Scientist: The target is a histone deacetylase superfamily protein from Thermoproteus: MGYDSGRGGLLNAVAYLAKRLGAAVVALDAHFPWGTWELHLRLGFPLLAIYSGAEGPQPGKLARRSDKVVAVPLPPGASDRSVEAALALAERLKRPLVLEVGLDLYRLEPLGHFFATTAAYHAAGRLIAGGGYVVLDCASAASIPALKALLAGADGGPNPLPEGRIEEGPAVRREVDRAIRKAVERIDKIK

The starting minibinder is: SKRDELLDLLEELYKLMEEGAPSDKIKKQMKKVEDLAREMIKSSDDKVVYLRFDENGNVTIVWKI

Modelled complex:
Amino acid sequence: MGYDSGRGGLLNAVAYLAKRLGAAVVALDAHFPWGTWELHLRLGFPLLAIYSGAEGPQPGKLARRSDKVVAVPLPPGASDRSVEAALALAERLKRPLVLEVGLDLYRLEPLGHFFATTAAYHAAGRLIAGGGYVVLDCASAASIPALKALLAGADGGPNPLPEGRIEEGPAVRREVDRAIRKAVERIDKIK
Amino acid sequence: SKRDELLDLLEELYKLMEEGAPSDKIKKQMKKVEDLAREMIKSSDDKVVYLRFDENGNVTIVWKI
Repeated sequence: MGYDSGRGGLLNAVAYLAKRLGAAVVALDAHFPWGTWELHLRLGFPLLAIYSGAEGPQPGKLARRSDKVVAVPLPPGASDRSVEAALALAERLKRPLVLEVGLDLYRLEPLGHFFATTAAYHAAGRLIAGGGYVVLDCASAASIPALKALLAGADGGPNPLPEGRIEEGPAVRREVDRAIRKAVERIDKIK
Repeated sequence: SKRDELLDLLEELYKLMEEGAPSDKIKKQMKKVEDLAREMIKSSDDKVVYLRFDENGNVTIVWKI
């Protein structure tokens, strides 16, 4: 099973939940979910992928292979504003949602190029406050606050560990706004 | 809550791994995480439906909301 995540159990869970439940999958992870992508191609569940554009595929390459994928590549320096804007696209997807979440956009993750705070992960959790699933990898002790905030959002409650937001530079904002505009055009066409 | 307890156990597990703690101490902490998760999975009110460690000590958890 070991695609880019290396975890057969994770991929089996995502595939089962998406196919059995008729769910849409939202993937939030600095690493593009190649394993979930391969399952998407075989099983046909809607996929919103939010990932690092520095290493991940260009959206056009994915779109040529599937009419049910929406990709939002984030540039280095992206923070809560950009992550929250990308997550908001999931409001247009059918329910239930399966969230496949890596905590590696969190500001305290080592070697990260992103500055998402607990606010971004709380927003991700709120997407499923009315029901859904989270498939989650916990990578470090430093990322536990992001996980706590996500689960609090899923409960429909306030963020228990609020943090100061980190401002994005104009080039980051401009690049993300362009990616979001393209993603909006595509997500309304997912059947 | 059992969810908060699980998260505290996970935090401690990752601290031990990052500090380079002895393998028997890490395995003992992993067992605490696994035992609590197993208890939560058996509960009718439990929101954890899956927990697995890979060979590198990474954990995958599926939460039902």

Colleague: All structures and binding outcomes here are computed, not measured.

Scientist: Is a binder with L10->F and K64->R an improvement or a regression?

Colleague: A large predicted regression. In the parent, L10 grazes target I144 and K64 rests against target Y133. The candidate has no reliable bound structure, so neither change can be singled out.

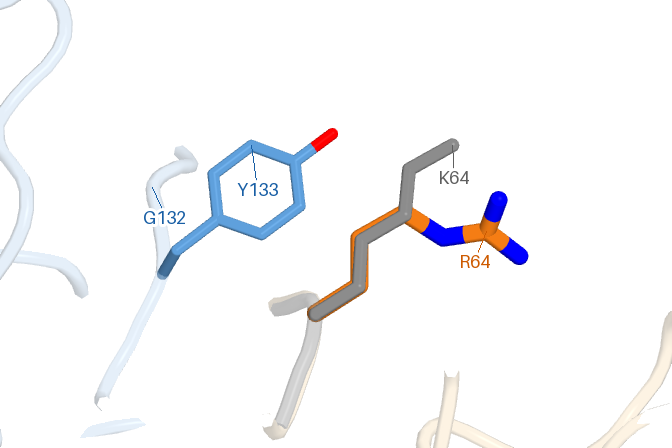
K64->R near target G132 and Y133, with the old side chain gray, the new one orange and target residues blue. The close-ups each come from a single predicted structure, whose polar contacts are dashed; the text goes by what most predictions agree on, which may be fewer bonds.

Scientist: Is I61->V an upgrade?

Colleague: No, a predicted downgrade. In the binder's second strand, either residue makes a backbone hydrogen bond with target L136. Valine is one carbon smaller, but the contacts don't explain the loss.

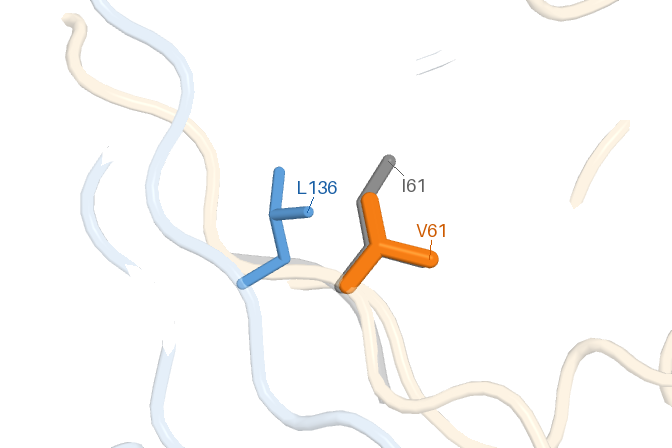
I61->V near target L136.

Scientist: What happens with E11->V and K64->F?

Colleague: Predicted binding deteriorates sharply. E11, in the binder's first helix, lies against target I144, and K64 against target Y133. Both become hydrophobic, and no dependable bound structure emerges to show which matters.

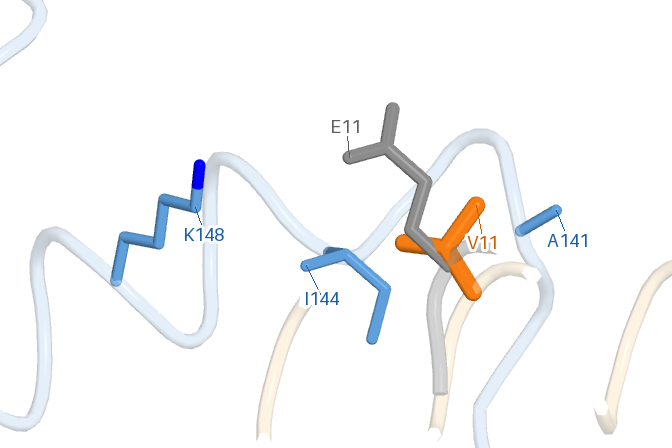
E11->V near target A141, I144 and K148.

Scientist: What's the likely effect of L10->I with E11->R?

Colleague: Likely no real change in predicted binding. I10 brushes target C138 as well as I144, and the longer R11 reaches target A141 while keeping I144. Binder T60, however, loses its contact with target L10 and its hydrogen bond to D137, perhaps offsetting those additions.

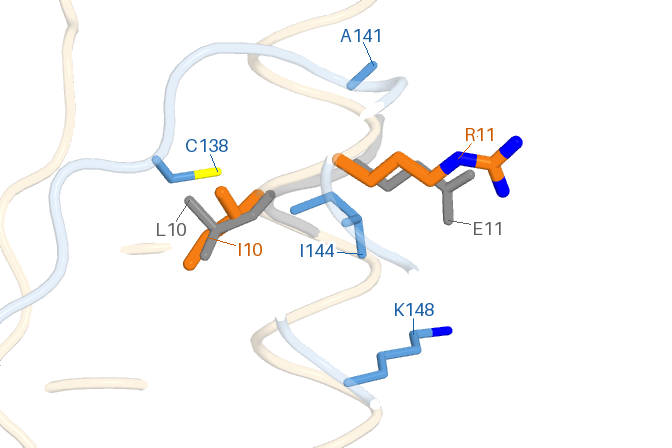
E11->R and L10->I near target C138, A141, I144 and K148.

Scientist: Suppose the binder carries Y14->F. What happens to binding?

Colleague: It is predicted to increase, and this becomes the parent. From the first helix, tyrosine covers target C138 through A141 and hydrogen-bonds to the C138 backbone. Phenylalanine gives up that bond, keeps the coverage and adds I144. A wholly nonpolar ring seems to suit this patch better, perhaps because a hydroxyl is costly to pull out of water.

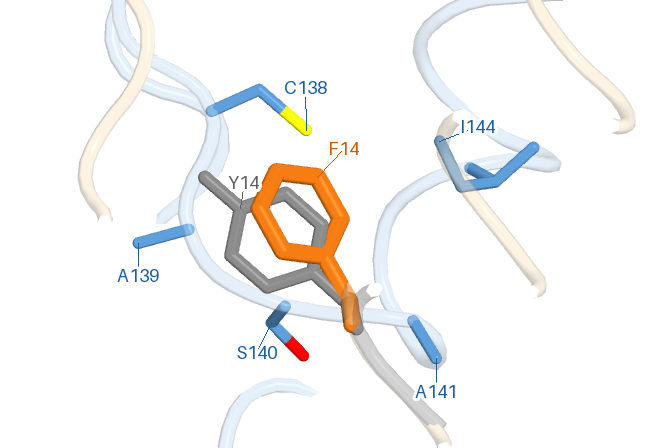
Y14->F near target C138, A139, S140, A141 and I144.

Scientist: True or false: Y50->E boosts affinity.

Colleague: False; predicted affinity stays level. Y50, in the first strand, leans on target G9, whereas glutamate finds no lasting partner. That contact appears dispensable, but the parent stays.

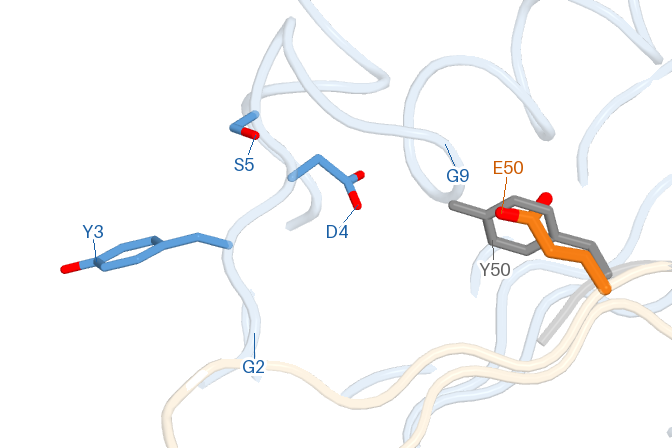
Y50->E near target G2, Y3, D4, S5 and G9.

Scientist: Do N58->R and I65->L make an improvement or a regression?

Colleague: Neither; the candidate is predicted to be on par. R58 keeps asparagine's contact with target A139 and adds a salt bridge to D137. At the binder's tip, L65 retains target I128, A154 and the backbone bond to G132, but shifts its packing from G132 to L151. Binder Y50 leaves target G9. Even with a new charge pair, the parent stays.

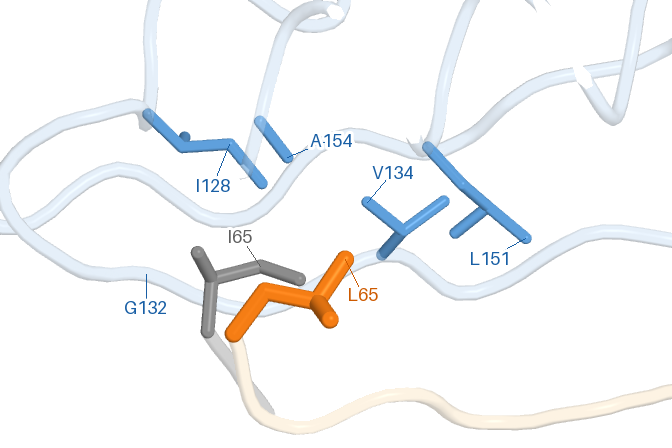
I65->L near target I128, G132, V134, L151 and A154.

Scientist: Is I61->S with I65->L an upgrade?

Colleague: No, a steep predicted downgrade, with no trustworthy bound structure. In the parent, these positions make backbone bonds to target L136 and G132. L65 is tolerated alongside R58, so suspicion falls on serine, which is small, polar and less inclined than isoleucine to form a strand.

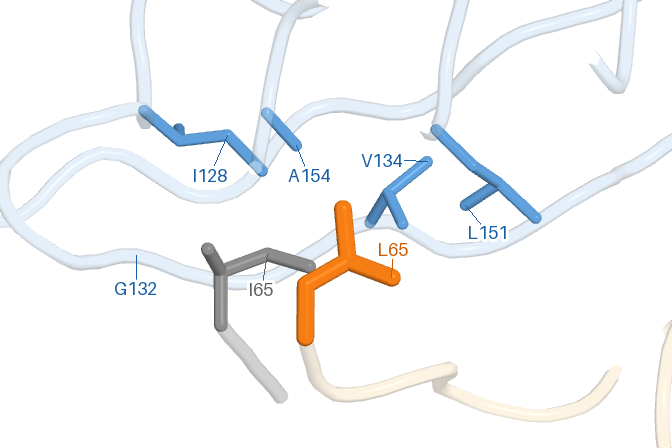
I65->L near target I128, G132, V134, L151 and A154.

Scientist: What happens with F14->L and R52->F?

Colleague: Predicted binding deteriorates. L14 keeps target A139 through A141 and I144 but loses C138. F52 reaches target L10, where arginine has no steady partner, and the binder's own L10 settles against target I144. Meanwhile, binder Y50, N58 and V59 lose contact with target G9, A139 and C138, respectively. Leucine may fill this patch less well than a ring, though either change could be responsible.

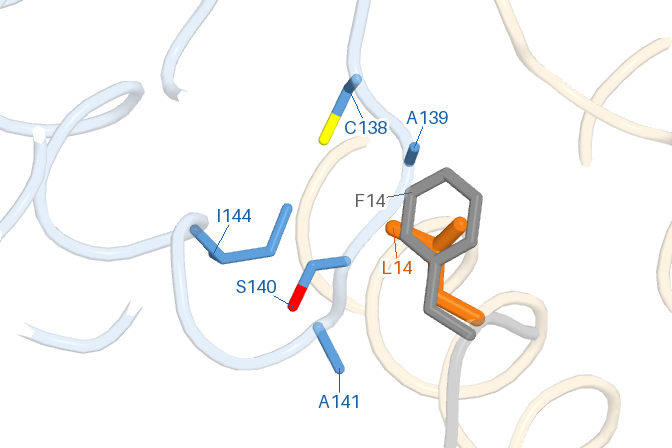
F14->L near target C138, A139, S140, A141 and I144.

Scientist: What's the likely effect of K42->E with W63->F?

Colleague: Likely a gain in predicted binding, and both carry forward. Position 42, in the second helix, has no lasting target contact either way. F63 keeps tryptophan's backbone bond to target V134 and its contact with L151, while its packing moves from V134 to L136. Binder E11 also gains a salt bridge to target K148. The smaller ring may fit this hydrophobic groove better, but the charge reversal could contribute too.

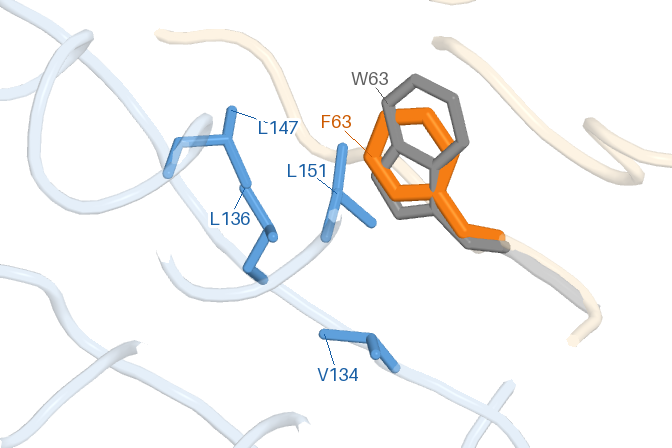
W63->F near target V134, L136, L147 and L151.

Scientist: Suppose we introduce F14->Y and I61->A. What then?

Colleague: Predicted binding decreases greatly. Y14 restores the hydrogen bond to the target C138 backbone, and A61 keeps the backbone bond to L136. Tyrosine already fares worse than phenylalanine in the direct comparison, and alanine may add to the damage by weakening the strand, though the contacts don't show that.

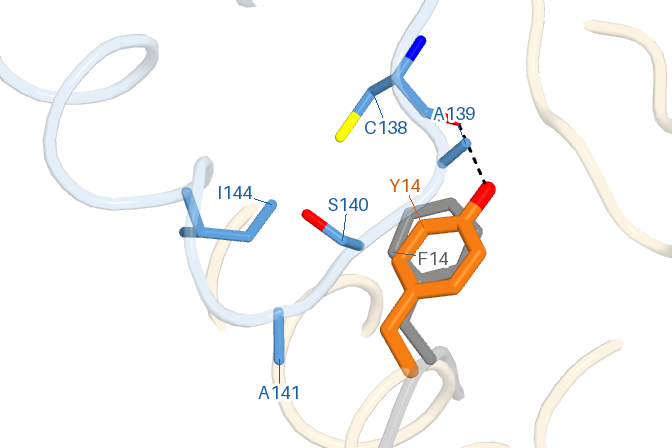
F14->Y near target C138, A139, S140, A141 and I144.

Scientist: True or false: R3->K with D8->N boosts affinity.

Colleague: False; predicted affinity goes down. Early in the first helix, K3 keeps the salt bridge to target D155 but loses arginine's contact with L151. Neutral N8 offers target K148 a hydrogen bond in place of a salt bridge. Either loss could matter, and new contacts from binder Y50, I61 and F63 to target Y3, L136 and V134 apparently don't compensate.

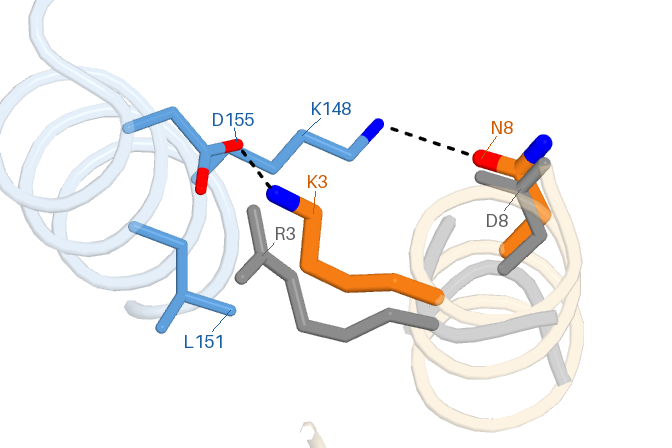
R3->K and D8->N near target K148, L151 and D155.

Scientist: Is E11->Q with I61->V an improvement or a regression?

Colleague: A predicted improvement, and both enter the parent. Q11 gives up the salt bridge to target K148, keeps I144, and lies against A141 while hydrogen-bonding to its backbone. Glutamine's amide can donate that bond, which charged glutamate cannot. V61 keeps the backbone bond to target L136.

Binder F63 gains target V134 and L147, while F14 loses C138, N58 loses A139, and V59 loses its backbone bond to C138. Since I61->V alone hurts an earlier parent, glutamine is the likelier contributor, but it isn't tested separately.

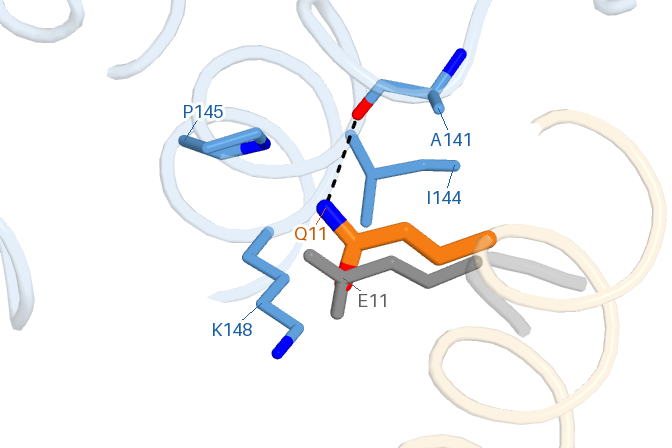
E11->Q near target A141, I144, P145 and K148.

Scientist: Is V62->I an upgrade?

Colleague: No, a sideways move in the predictions, so valine stays. Both branched side chains suit a strand and touch target V135. Isoleucine also reaches target L17, without evident benefit.

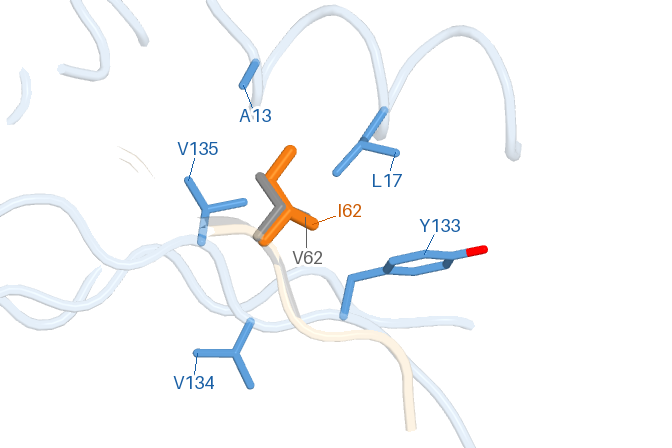
V62->I near target A13, L17, Y133, V134 and V135.

Scientist: What happens with K15->R and G57->F?

Colleague: Predicted binding stays level, and the parent remains. Either positive side chain at 15 only skims target A141, and neither residue at 57 holds a target contact. Both positions seem peripheral.

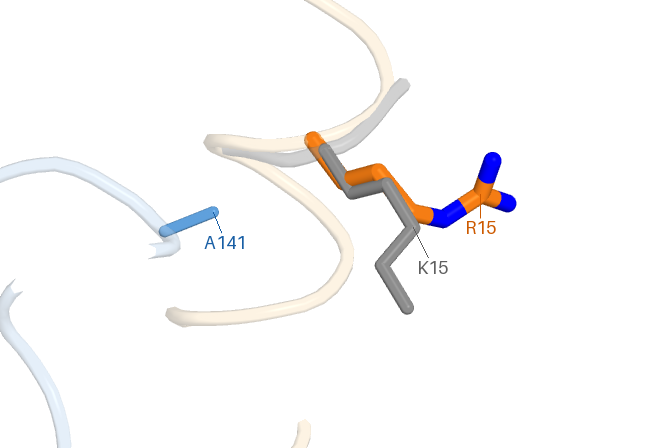
K15->R near target A141.

Scientist: What's the likely effect of E55->D?

Colleague: Likely no real change in predicted binding, so it isn't kept. This binder loop residue shortens but remains negative, and neither version engages the target steadily.

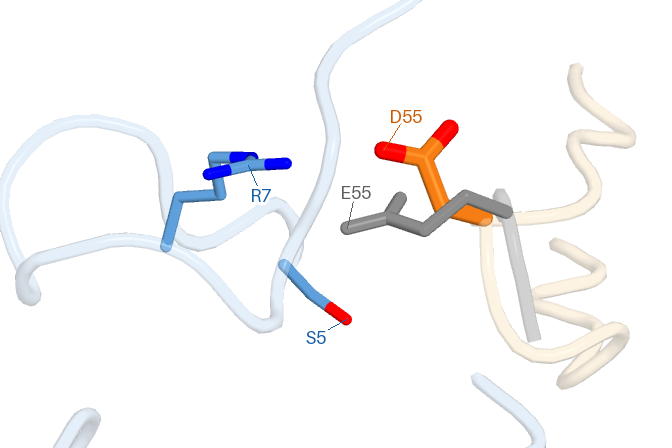
E55->D near target S5 and R7.

Scientist: Which design is best overall?

Colleague: The one carrying E11->Q, Y14->F, K42->E, I61->V and W63->F. It is predicted to bind far better than the start, with a confidently modelled interface: SKRDELLDLLQELFKLMEEGAPSDKIKKQMKKVEDLAREMIESSDDKVVYLRFDENGNVTVVFKI

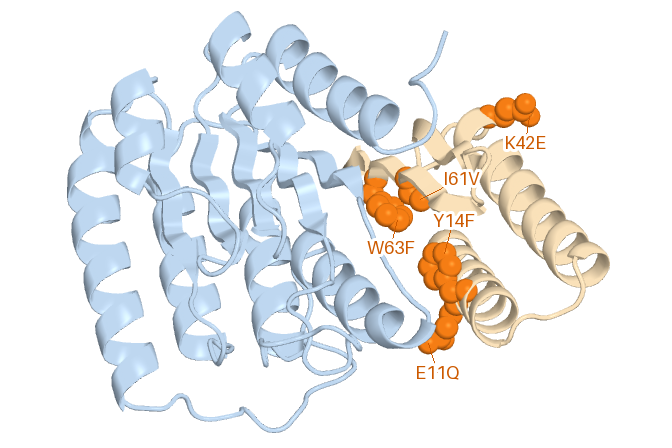
The final complex, with the target pale blue, the binder pale orange and side chains that differ from the start as orange spheres.

Scientist: What does this target want from a binder?

Colleague: The predictions favor a helix and a strand working together. On the helix, position 14 does best with a nonpolar ring over target A139 through A141 and I144, the one gain traced to a single change. Q11 and E18 hydrogen-bond to the target A141 backbone. Hydrophobic L7 meets target L147, K148 and L151, while R3 and D8 supply opposite charges to target D155 and K148.

On the strand, binder positions 61, 63 and 65 pair backbone to backbone with target L136, V134 and G132. The favored design has branched hydrophobic residues at 61, 62 and 65, phenylalanine at 63 against target V134, L147 and L151, and lysine at 64 against target Y133.

The predictions argue against tyrosine at 14 and, less certainly because they come in pairs, against leucine there, serine or alanine at 61, replacing K64, or changing R3 and D8 together. Extra contacts alone, as with R58 or I62, bring no predicted gain.